# Nanobody variants against a bacterial DUF3108 domain-containing protein

Target, a DUF3108 domain-containing protein: MNALIALLLIAAGFSDPGIPNGEKVVYLGYDQGTTREIIHEVYDKGDHYYSIHKHIDTTRIVTKCWVRKSDFSTIRMIKDRSGRFQLGVESIEGGILVSDGFKDKQSMLKHEGRFYDRHTLIEAFRAFPFDDPGTIEFGFFESNVGTVITGACVYGGIHTIQTEIGDFRCHKLTLGFKSFIVKTLYKVVLAGRSFDFYYEVAEPHRMIYWTDNKDGYMKLIRIENEGE

Starting nanobody (both chains are numbered sequentially): EVQLLESGGGEVQPGGSLRLSCAASGFTMILYVMSWYRQAPGKQREWVSTIKILGNTDYAESVKGRFTISRDNAKNTLYLQMSSLRAEDTAVYYCATRLGFQLFLDSDDRLYWGQGTLVTVKP

Predicted structure:
């Protein structure tokens, strides 16, 4: 049984949009009355992309993400808070290695196929096939949930997003979940939040705006390097 | 306002059992990861057990098979059932939670602690 079925189970429908090497953008992040700048840098490493997300605030959160070029599935994610290791998630043979800085513990979760850690979703959703839009199911991972669940990337049409550096026509994507039980539990966990992502229609489809539709957002305020 | 109140500590003989409770207020427990930690005199605080949002549990190797974490969501209370207790289990036990849950914005992602409850396993 069998390698063929396992390969089919990891197919997500995301594909490499061709992110320019060294792209660097800055978002204004807002969460519950506080703001910070969040810097995203992306580097083309040949067979994968490497991105860094830096919060410019007292938390000094730095998230490093490695994703496969073929489908933007997660290879590795490392999150530091104020210079201290907080969380690591890594694709390994037969599953997911989770390293928890608060527990000082590593654990392995069994999982066949590819997965998408929540911290890498900005990159992964950028790989949506905007020329044939629909719904893509994928293996969503959040360590606080404790297992891989079926997420959905749901197309929501074209919208104009106004920013301080201009107006952008954007493709809207919404994070959803397939199972009714998972939808209901996750809705309670999210406390009424839903997550919308807005990627510019013009190549290279940068994320312009993200919102939890409640008390948090990220909106583009600067492009510091368009990359090559 | 988040509050966590541990109870159920006390003195017990080796091999005995004890059940710790952690009453939570200011938040709905089922929505968050809940954990137990302990700190023995002169040692660093160490992780003991966690119950995750979907009910999955995990344990430190030193307590696996002897301790059971659970929660009663109707009472908003976390439990630690301890059995086969040993002298090295003597510690102040704390319940903890992490209340920040955002996809990319982790401003509230910090650990809240109770005041602790002392467990003493007699030599």
């Amino acid at each position: 049984m069998n390698a063929l079925i396992a390969l089919l189970l990891i197919a997500a429908g995301f594909s490499d949009p061709g992110i320019p090497n060294g792209e660097k953008v800055v978002y204004l992040g807002y969460d519950q009355g506080t703001t910070r700048e969040i810097i995203h840098e992306v580097y083309d490493k040949g067979d994968h992309y490497y991105s860094i997300h830096k919060h410019i605030d007292t938390t000094r959160i730095v998230t490093k993400c490695w994703v496969r070029k073929s489908d933007f599935s997660t290879i590795r994610m490392i999150k530091d808070r104020s210079g201290r290791f907080q969380l690591g998630v890594e694709s390994i043979e037969g599953g997911i290695l989770v390293s928890d800085g608060f527990k000082d513990k590593q654990s392995m979760l069994k999982h066949e196929g590819r997965f998408y850690d929540r911290h890498t979703l900005i990159e992964a959703f950028r790989a949506f096939p905007f020329d044939d839009p629909g719904t893509i199911e994928f293996g969503f991972f959040e360590s606080n949930v404790g297992t891989v669940i079926t997420g959905a990337c749901v197309y929501g049409g074209i919208h104009t997003i106004q920013t301080e550096i201009g107006d952008f026509r954007c493709h809207k994507l919404t994070l959803g979940f397939k199972s009714f039980i998972v939808k209901t539990l996750y809705k309670v966990v999210l406390a009424g939040r839903s997550f919308d992502f807005y990627y510019e229609v013009a190549e290279p489809h940068r994320m312009i705006y993200w919102t939890d539709n409640k008390d948090g957002y990220m909106k583009l305020i600067r492009i510091e390097n368009e990359g090559e | 306002e988040v509050q966590l109140l541990e109870s159920g500590g006390g003195e017990v003989q080796p091999g005995g059992s004890l059940r710790l409770s952690c009453a939570a207020s200011g938040f709905t427990m089922i929505l968050y990861v809940m954990s137990w930690y302990r700190q023995a005199p002169g040692k660093q605080r160490e992780w003991v057990s966690t119950i995750k949002i979907l009910g999955n549990t995990d344990y430190a190797e030193s307590v696996k098979g002897r301790f059971t974490i659970s929660r009663d969501n109707a009472k908003n209370t976390l439990y630690l059932q301890m059995s086969s207790l040993r002298a090295e289990d003597t510690a102040v036990y704390y319940c903890a939670t992490r209340l920040g849950f955002q996809l990319f914005l982790d401003s509230d992602d910090r650990l809240y602690w109770g005041q602790g409850t002392l467990v003493t396993v007699k030599p």

All structures and binding outcomes here come from prediction, and none was measured.

## CDR3 and its neighbours in CDR2

Design 1 combined Tyr59Asn, Leu103Tyr and Ser107Phe. Tyr59 had made a backbone hydrogen bond to target Lys105, Leu103 had sat among target Arg118, Phe140, Phe195 and Trp210, and Ser107 had hydrogen-bonded to target Asp31. Predicted binding was about the same, so the starting nanobody remained the parent. In a shifted pose, Tyr103 and Phe107 both met target Asp31, while binder Phe104 took over several of Leu103's hydrophobic partners, which may have compensated.

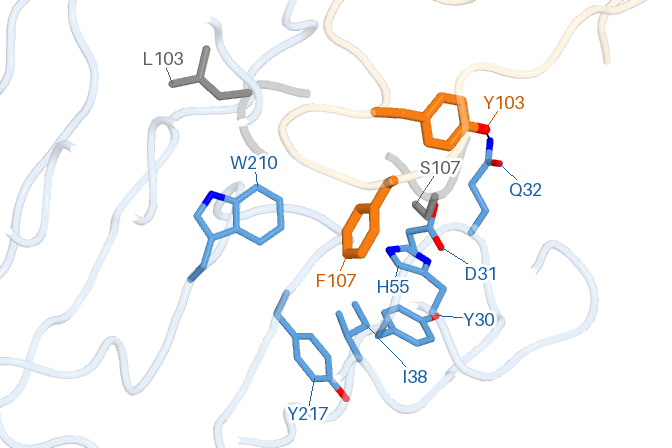
Leu103Tyr and Ser107Phe near target Asp31, His55 and Trp210, with the old binder laid onto the new pose (old side chains gray, new orange, target blue). Each close-up shows one of several predicted models, with close polar atoms joined by dashes; the text goes by what most predictions agree on, which may be fewer bonds.

Design 2 paired Arg98Tyr with Asp109Trp. Arg98 had rested on target Phe102, and Asp109 had hydrogen-bonded to target Gln86. The design ranked level with the parent and was not kept. Tyr98 only grazed target Phe102, while Trp109 lay against target Arg81, perhaps offsetting the lost contacts.

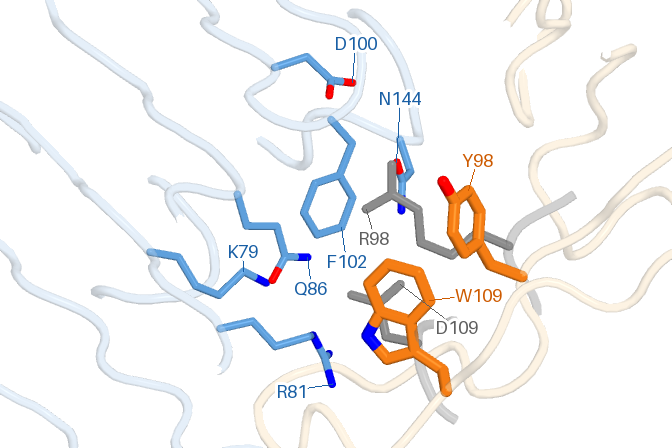
Arg98Tyr and Asp109Trp with target Arg81, Gln86 and Phe102.

Design 3 carried Leu54Lys and Phe101His. Leu54 had touched target Val145, and Phe101 had lain against target Glu142, Tyr186 and Leu190. The pair was predicted to weaken binding. No reliable pose emerged, though placing polar groups on largely hydrophobic surfaces is a plausible cause.

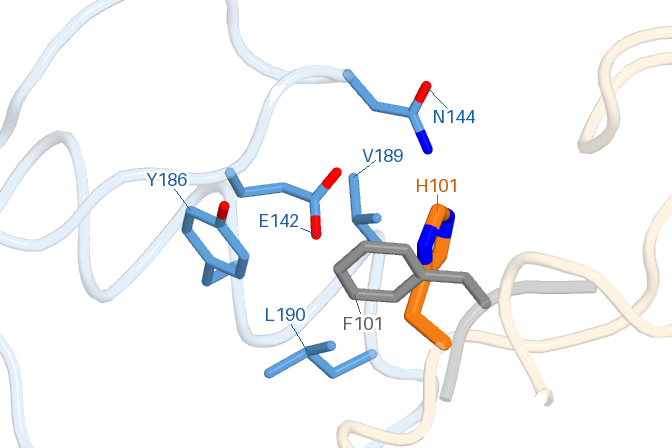
Phe101His with target Glu142, Tyr186 and Leu190.

Design 4 introduced Lys52Leu and Gln102Pro. Lys52 had hydrogen-bonded to the backbone of target Ser143, close to the like charge of target Lys103. Gln102 had bonded to target Asp31 and Asp212 and, through its backbone, to target Arg118. Predicted binding was far stronger, and this became the parent. Leu52 brushed the target's 143–146 loop, Pro102 kept the backbone bond, and binder Asp58 gained a salt bridge to target Lys103. Relieved repulsion and a stiffer CDR3 could both have contributed.

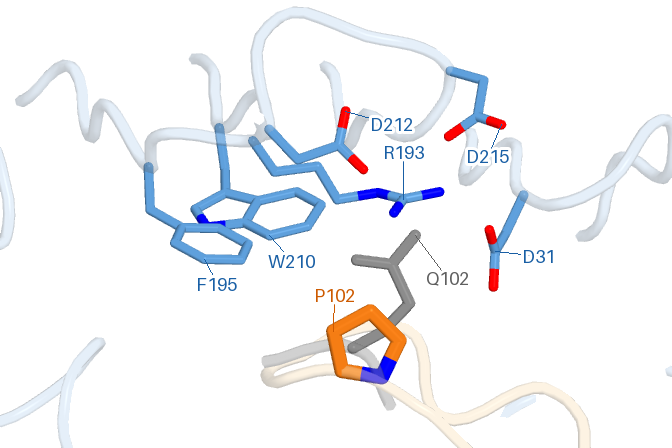
Gln102Pro with target Asp31, Trp210 and Asp212.

## Around the target's Asn144 loop

Design 5 combined Leu52Val, Ser107Thr and Leu111Asp. Leu52 had skimmed the target's Asn144 loop, Ser107 had bonded to target Asp31, and Leu111 had leaned on target Phe102. It ranked worse than the parent. Thr107 and Asp111 kept those partners, but Val52 reached less of the loop, and the pose shifted, costing framework contacts with target Phe102 and Lys103. A carboxylate beside an aromatic ring may also have been unfavorable.

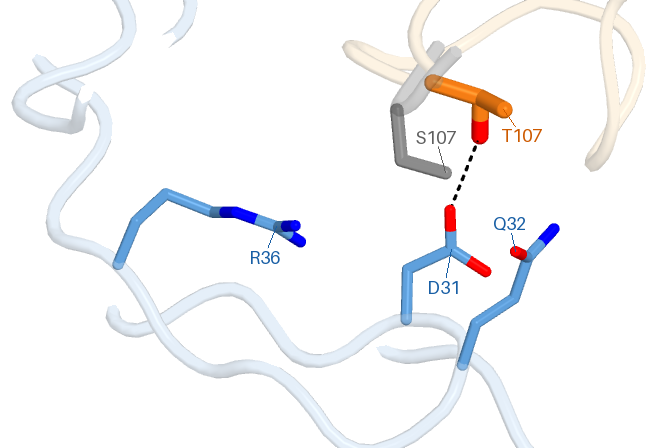
Ser107Thr with target Asp31, Gln32 and Arg36.

Design 6 made one mutation, Val33His, at a CDR1 position that had pressed against target Asn144. It was predicted to weaken binding greatly. The complex could not be modelled with confidence, but the larger ring may not fit comfortably beside this loop.

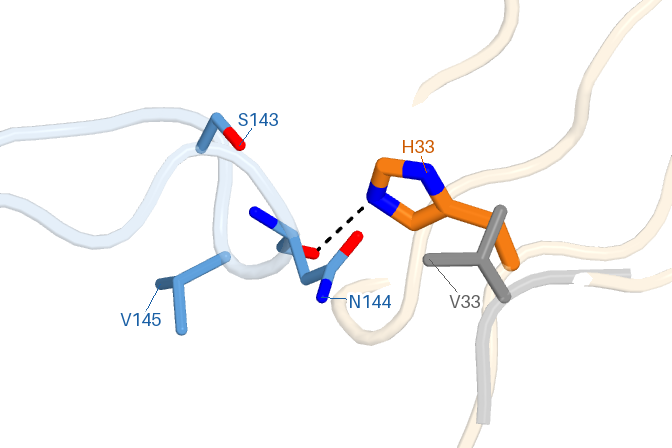
Val33His with target Ser143, Asn144 and Val145.

Design 7 carried Leu52Lys, Asn56Gly and Pro102Gln. Leu52 and Asn56 had lightly touched target Val145 and Gly146, and Pro102's backbone had bonded to target Arg118. It ranked far worse and gave no dependable pose. This agreed with design 4, whose mutations it reversed, although the flexible glycine may have added a cost.

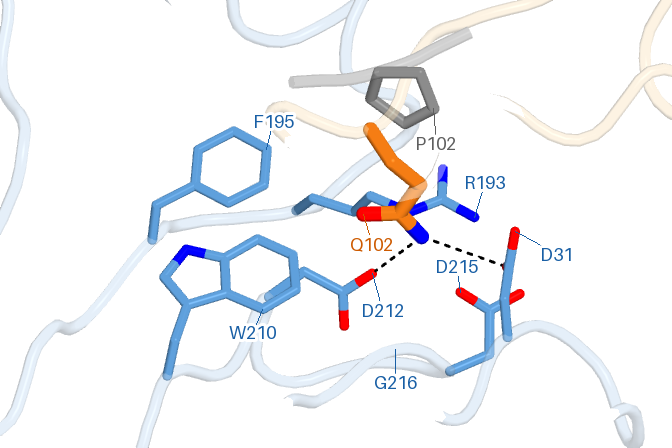
Pro102Gln with target Asp31, Trp210 and Asp212.

Design 8 made Val33Asn alone, again replacing the valine that lay against target Asn144. Predicted binding was weaker. Asn33 formed a hydrogen bond to that residue's backbone, which apparently did not repay the loss of nonpolar packing and the cost of taking an amide out of water.

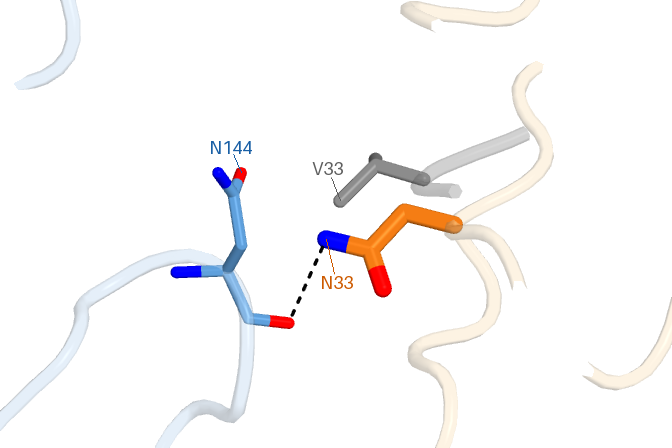
Val33Asn with target Asn144.

Design 9 paired Val33Thr with Leu52Glu, changing two nonpolar residues that had faced the target's Asn144 loop. It ranked worse. Thr33 scarcely reached target Asn144, Glu52 made only slight contact with target Lys103, and binder Ile53 lost its backbone bond to target Asn144. Polar side chains seemed to hold this loop less well, though the two effects were not separated.

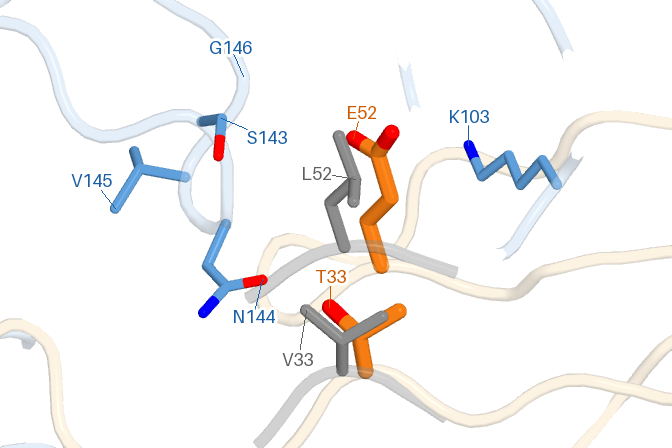
Leu52Glu and Val33Thr with target Lys103, Asn144 and Val145.

## CDR1 and the hydrophobic tip of CDR3

Design 10 combined Leu31Trp, Val33His and Leu103Ser. Leu31 had touched target Val188 and Val189, Val33 had met target Asn144, and Leu103 had lain against target Arg118 and Phe195. Predicted binding was far weaker. Trp31 contacted target Leu185 and Val188, His33 stayed on target Asn144, and Ser103 touched target Trp210, while binder Ile53 lost its backbone bond. Val33His had been very costly alone and could account for the result.

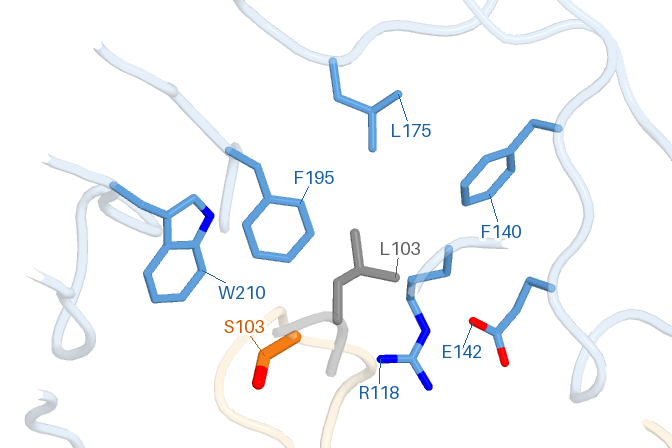
Leu103Ser with target Arg118, Phe195 and Trp210.

Design 11 introduced Thr28Leu, Leu52Met and Leu103Gly. Thr28 had lacked a consistent partner, Leu52 had brushed the target's Asn144 loop, and Leu103 had contacted target Arg118 and Phe195. Together they were predicted to weaken binding. Leu28 found no partner either, Met52 settled on target Asn144, and Gly103 kept only the backbone bond to target Arg118. These contacts did not reveal which mutation was responsible.

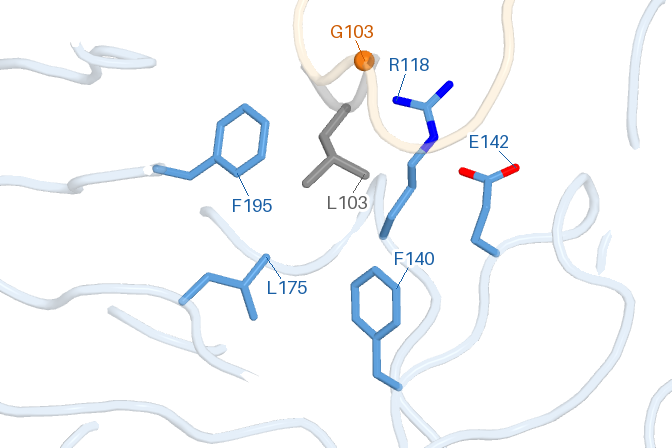
Leu103Gly with target Arg118, Phe140 and Phe195.

Design 12 paired Phe101Trp with Leu111Ile. In the parent, Phe101 had rested on target Val189 and Arg193, and Leu111 on target Phe102. Predicted binding was essentially unchanged, leaving design 4 as the parent. Trp101 met target Glu142, Tyr186 and Val189, and Ile111 stayed on target Phe102, suggesting that both sites tolerate similar hydrophobic residues.

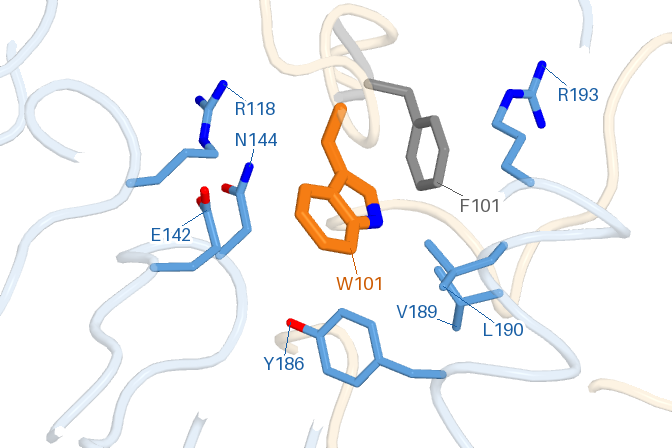
Phe101Trp with target Glu142, Tyr186 and Val189.

Design 13 combined Leu31Ala, Ile53Leu and Leu103Gly. Leu31 had touched target Val188 and Val189, Ile53 had held target Asn144 by packing and a backbone bond, and Leu103 had met target Arg118 and Phe195. The design ranked far better, and all three mutations were carried forward. Ala31 still touched target Val189, Leu53 preserved the hold on target Asn144, and Gly103 kept its backbone bond. Binder Gly100 gained a bond to target Asn144, and binder Phe101 reached target Arg118 and Phe140. Glycine may have made room for that ring, but it also appeared in design 11, so any benefit probably depended on the accompanying residues.

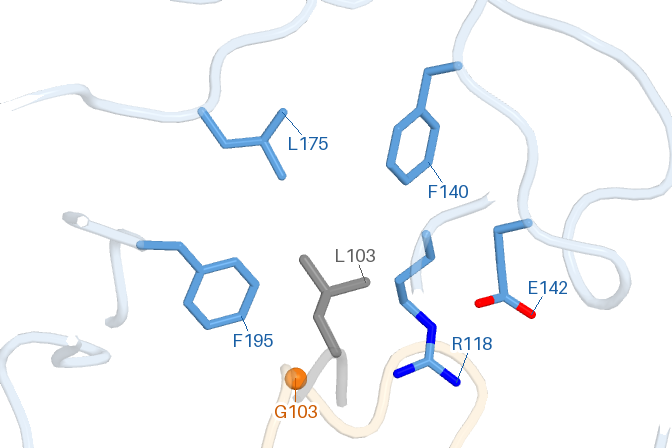
Leu103Gly with target Arg118, Phe140 and Leu175.

## The flanks of CDR3

Design 14 carried Arg98Trp, Gly103Trp and Ser107Trp. Arg98 had contacted target Phe102 and Asn144, Gly103 had bonded to target Arg118, and Ser107 to target Asp31 and Arg81. Predicted binding was far weaker. Trp98 and Trp107 made packing contacts but lost the hydrogen bonds. Trp103 spread across target Phe140, Tyr186 and Phe195, while binder Phe101 left target Arg118. The added bulk probably disturbed the loop's fit.

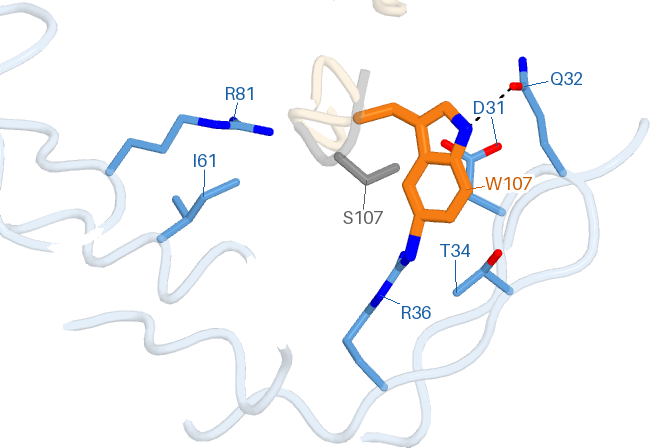
Ser107Trp with target Asp31, Arg36 and Arg81.

Design 15 made the single mutation Leu99Lys, where the leucine had only grazed target Asn144. It was predicted to strengthen binding and became the parent. Lys99 bonded to target Asn144 through its backbone but also sat near the like charge of target Arg193, so the contacts did not fully explain the gain. A polar side chain may simply suit a position with so little packing.

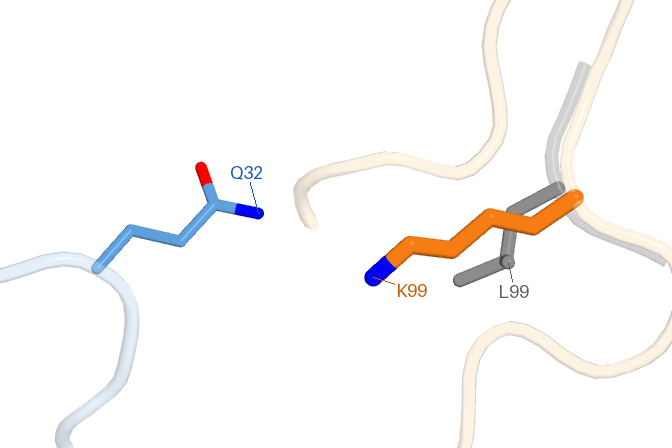
Leu99Lys with target Gln32.

Design 16 paired Ile30Val with Asp106Thr. Ile30 had skimmed the target helix around Val188, while Asp106 had formed salt bridges with target Lys79 and Arg118 and hydrogen bonds with target Arg81 and His119. It ranked worse. Val30 rested on target Val188, and Thr106 lay against target Trp210 and Met218. Losing the salt bridges was the likelier cause, although neither mutation was tried alone.

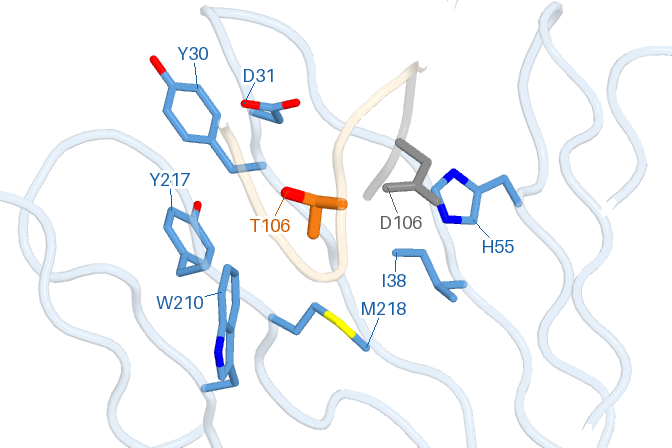
Asp106Thr with target Asp31, Trp210 and Met218, the old binder laid onto the new pose.

## The whole interface

Design 15 was the best overall, with a confidently modelled interface and far stronger predicted binding than the start. It carried Leu31Ala, Lys52Leu, Ile53Leu, Leu99Lys, Gln102Pro and Leu103Gly.

Its sequence: EVQLLESGGGEVQPGGSLRLSCAASGFTMIAYVMSWYRQAPGKQREWVSTILLLGNTDYAESVKGRFTISRDNAKNTLYLQMSSLRAEDTAVYYCATRKGFPGFLDSDDRLYWGQGTLVTVKP

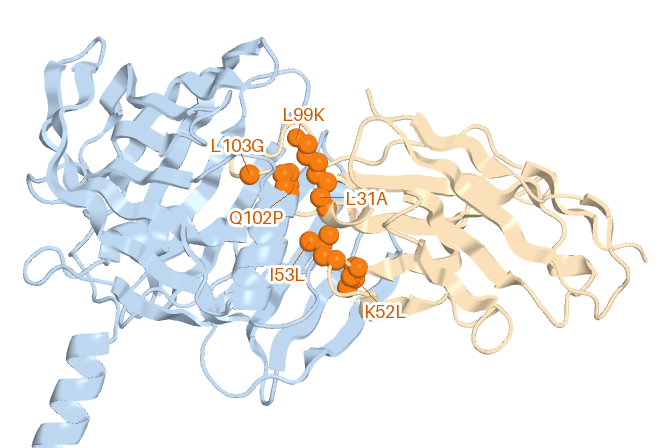
The final complex, with the target pale blue, the binder pale orange and side chains that differ from the start as orange spheres.

The predictions favor a CDR3 that presents hydrophobic side chains at 101, 104 and 105 to the target surface around Phe140, Phe195 and Trp210. Binder Pro102 and Gly103 worked within that stretch, although neither was isolated. Beside it, they favor aspartate at 106 to pair with target Lys79 and Arg118, and a small hydrogen-bonding residue at 107 for target Asp31. At 99, lysine was preferred to leucine.

At the target's Asn144 loop, the predictions favor backbone hydrogen bonds supported by modest nonpolar side chains: valine at binder position 33, the best-supported preference, and leucine at 52 and 53. Nearby, binder Asp58 complemented target Lys103 and Lys105. They argue against histidine or asparagine at 33 and, less directly because the mutations came in groups, against a charge at 52, polar replacements at 54 and 101, losing the acid at 106, or crowding CDR3 with several tryptophans.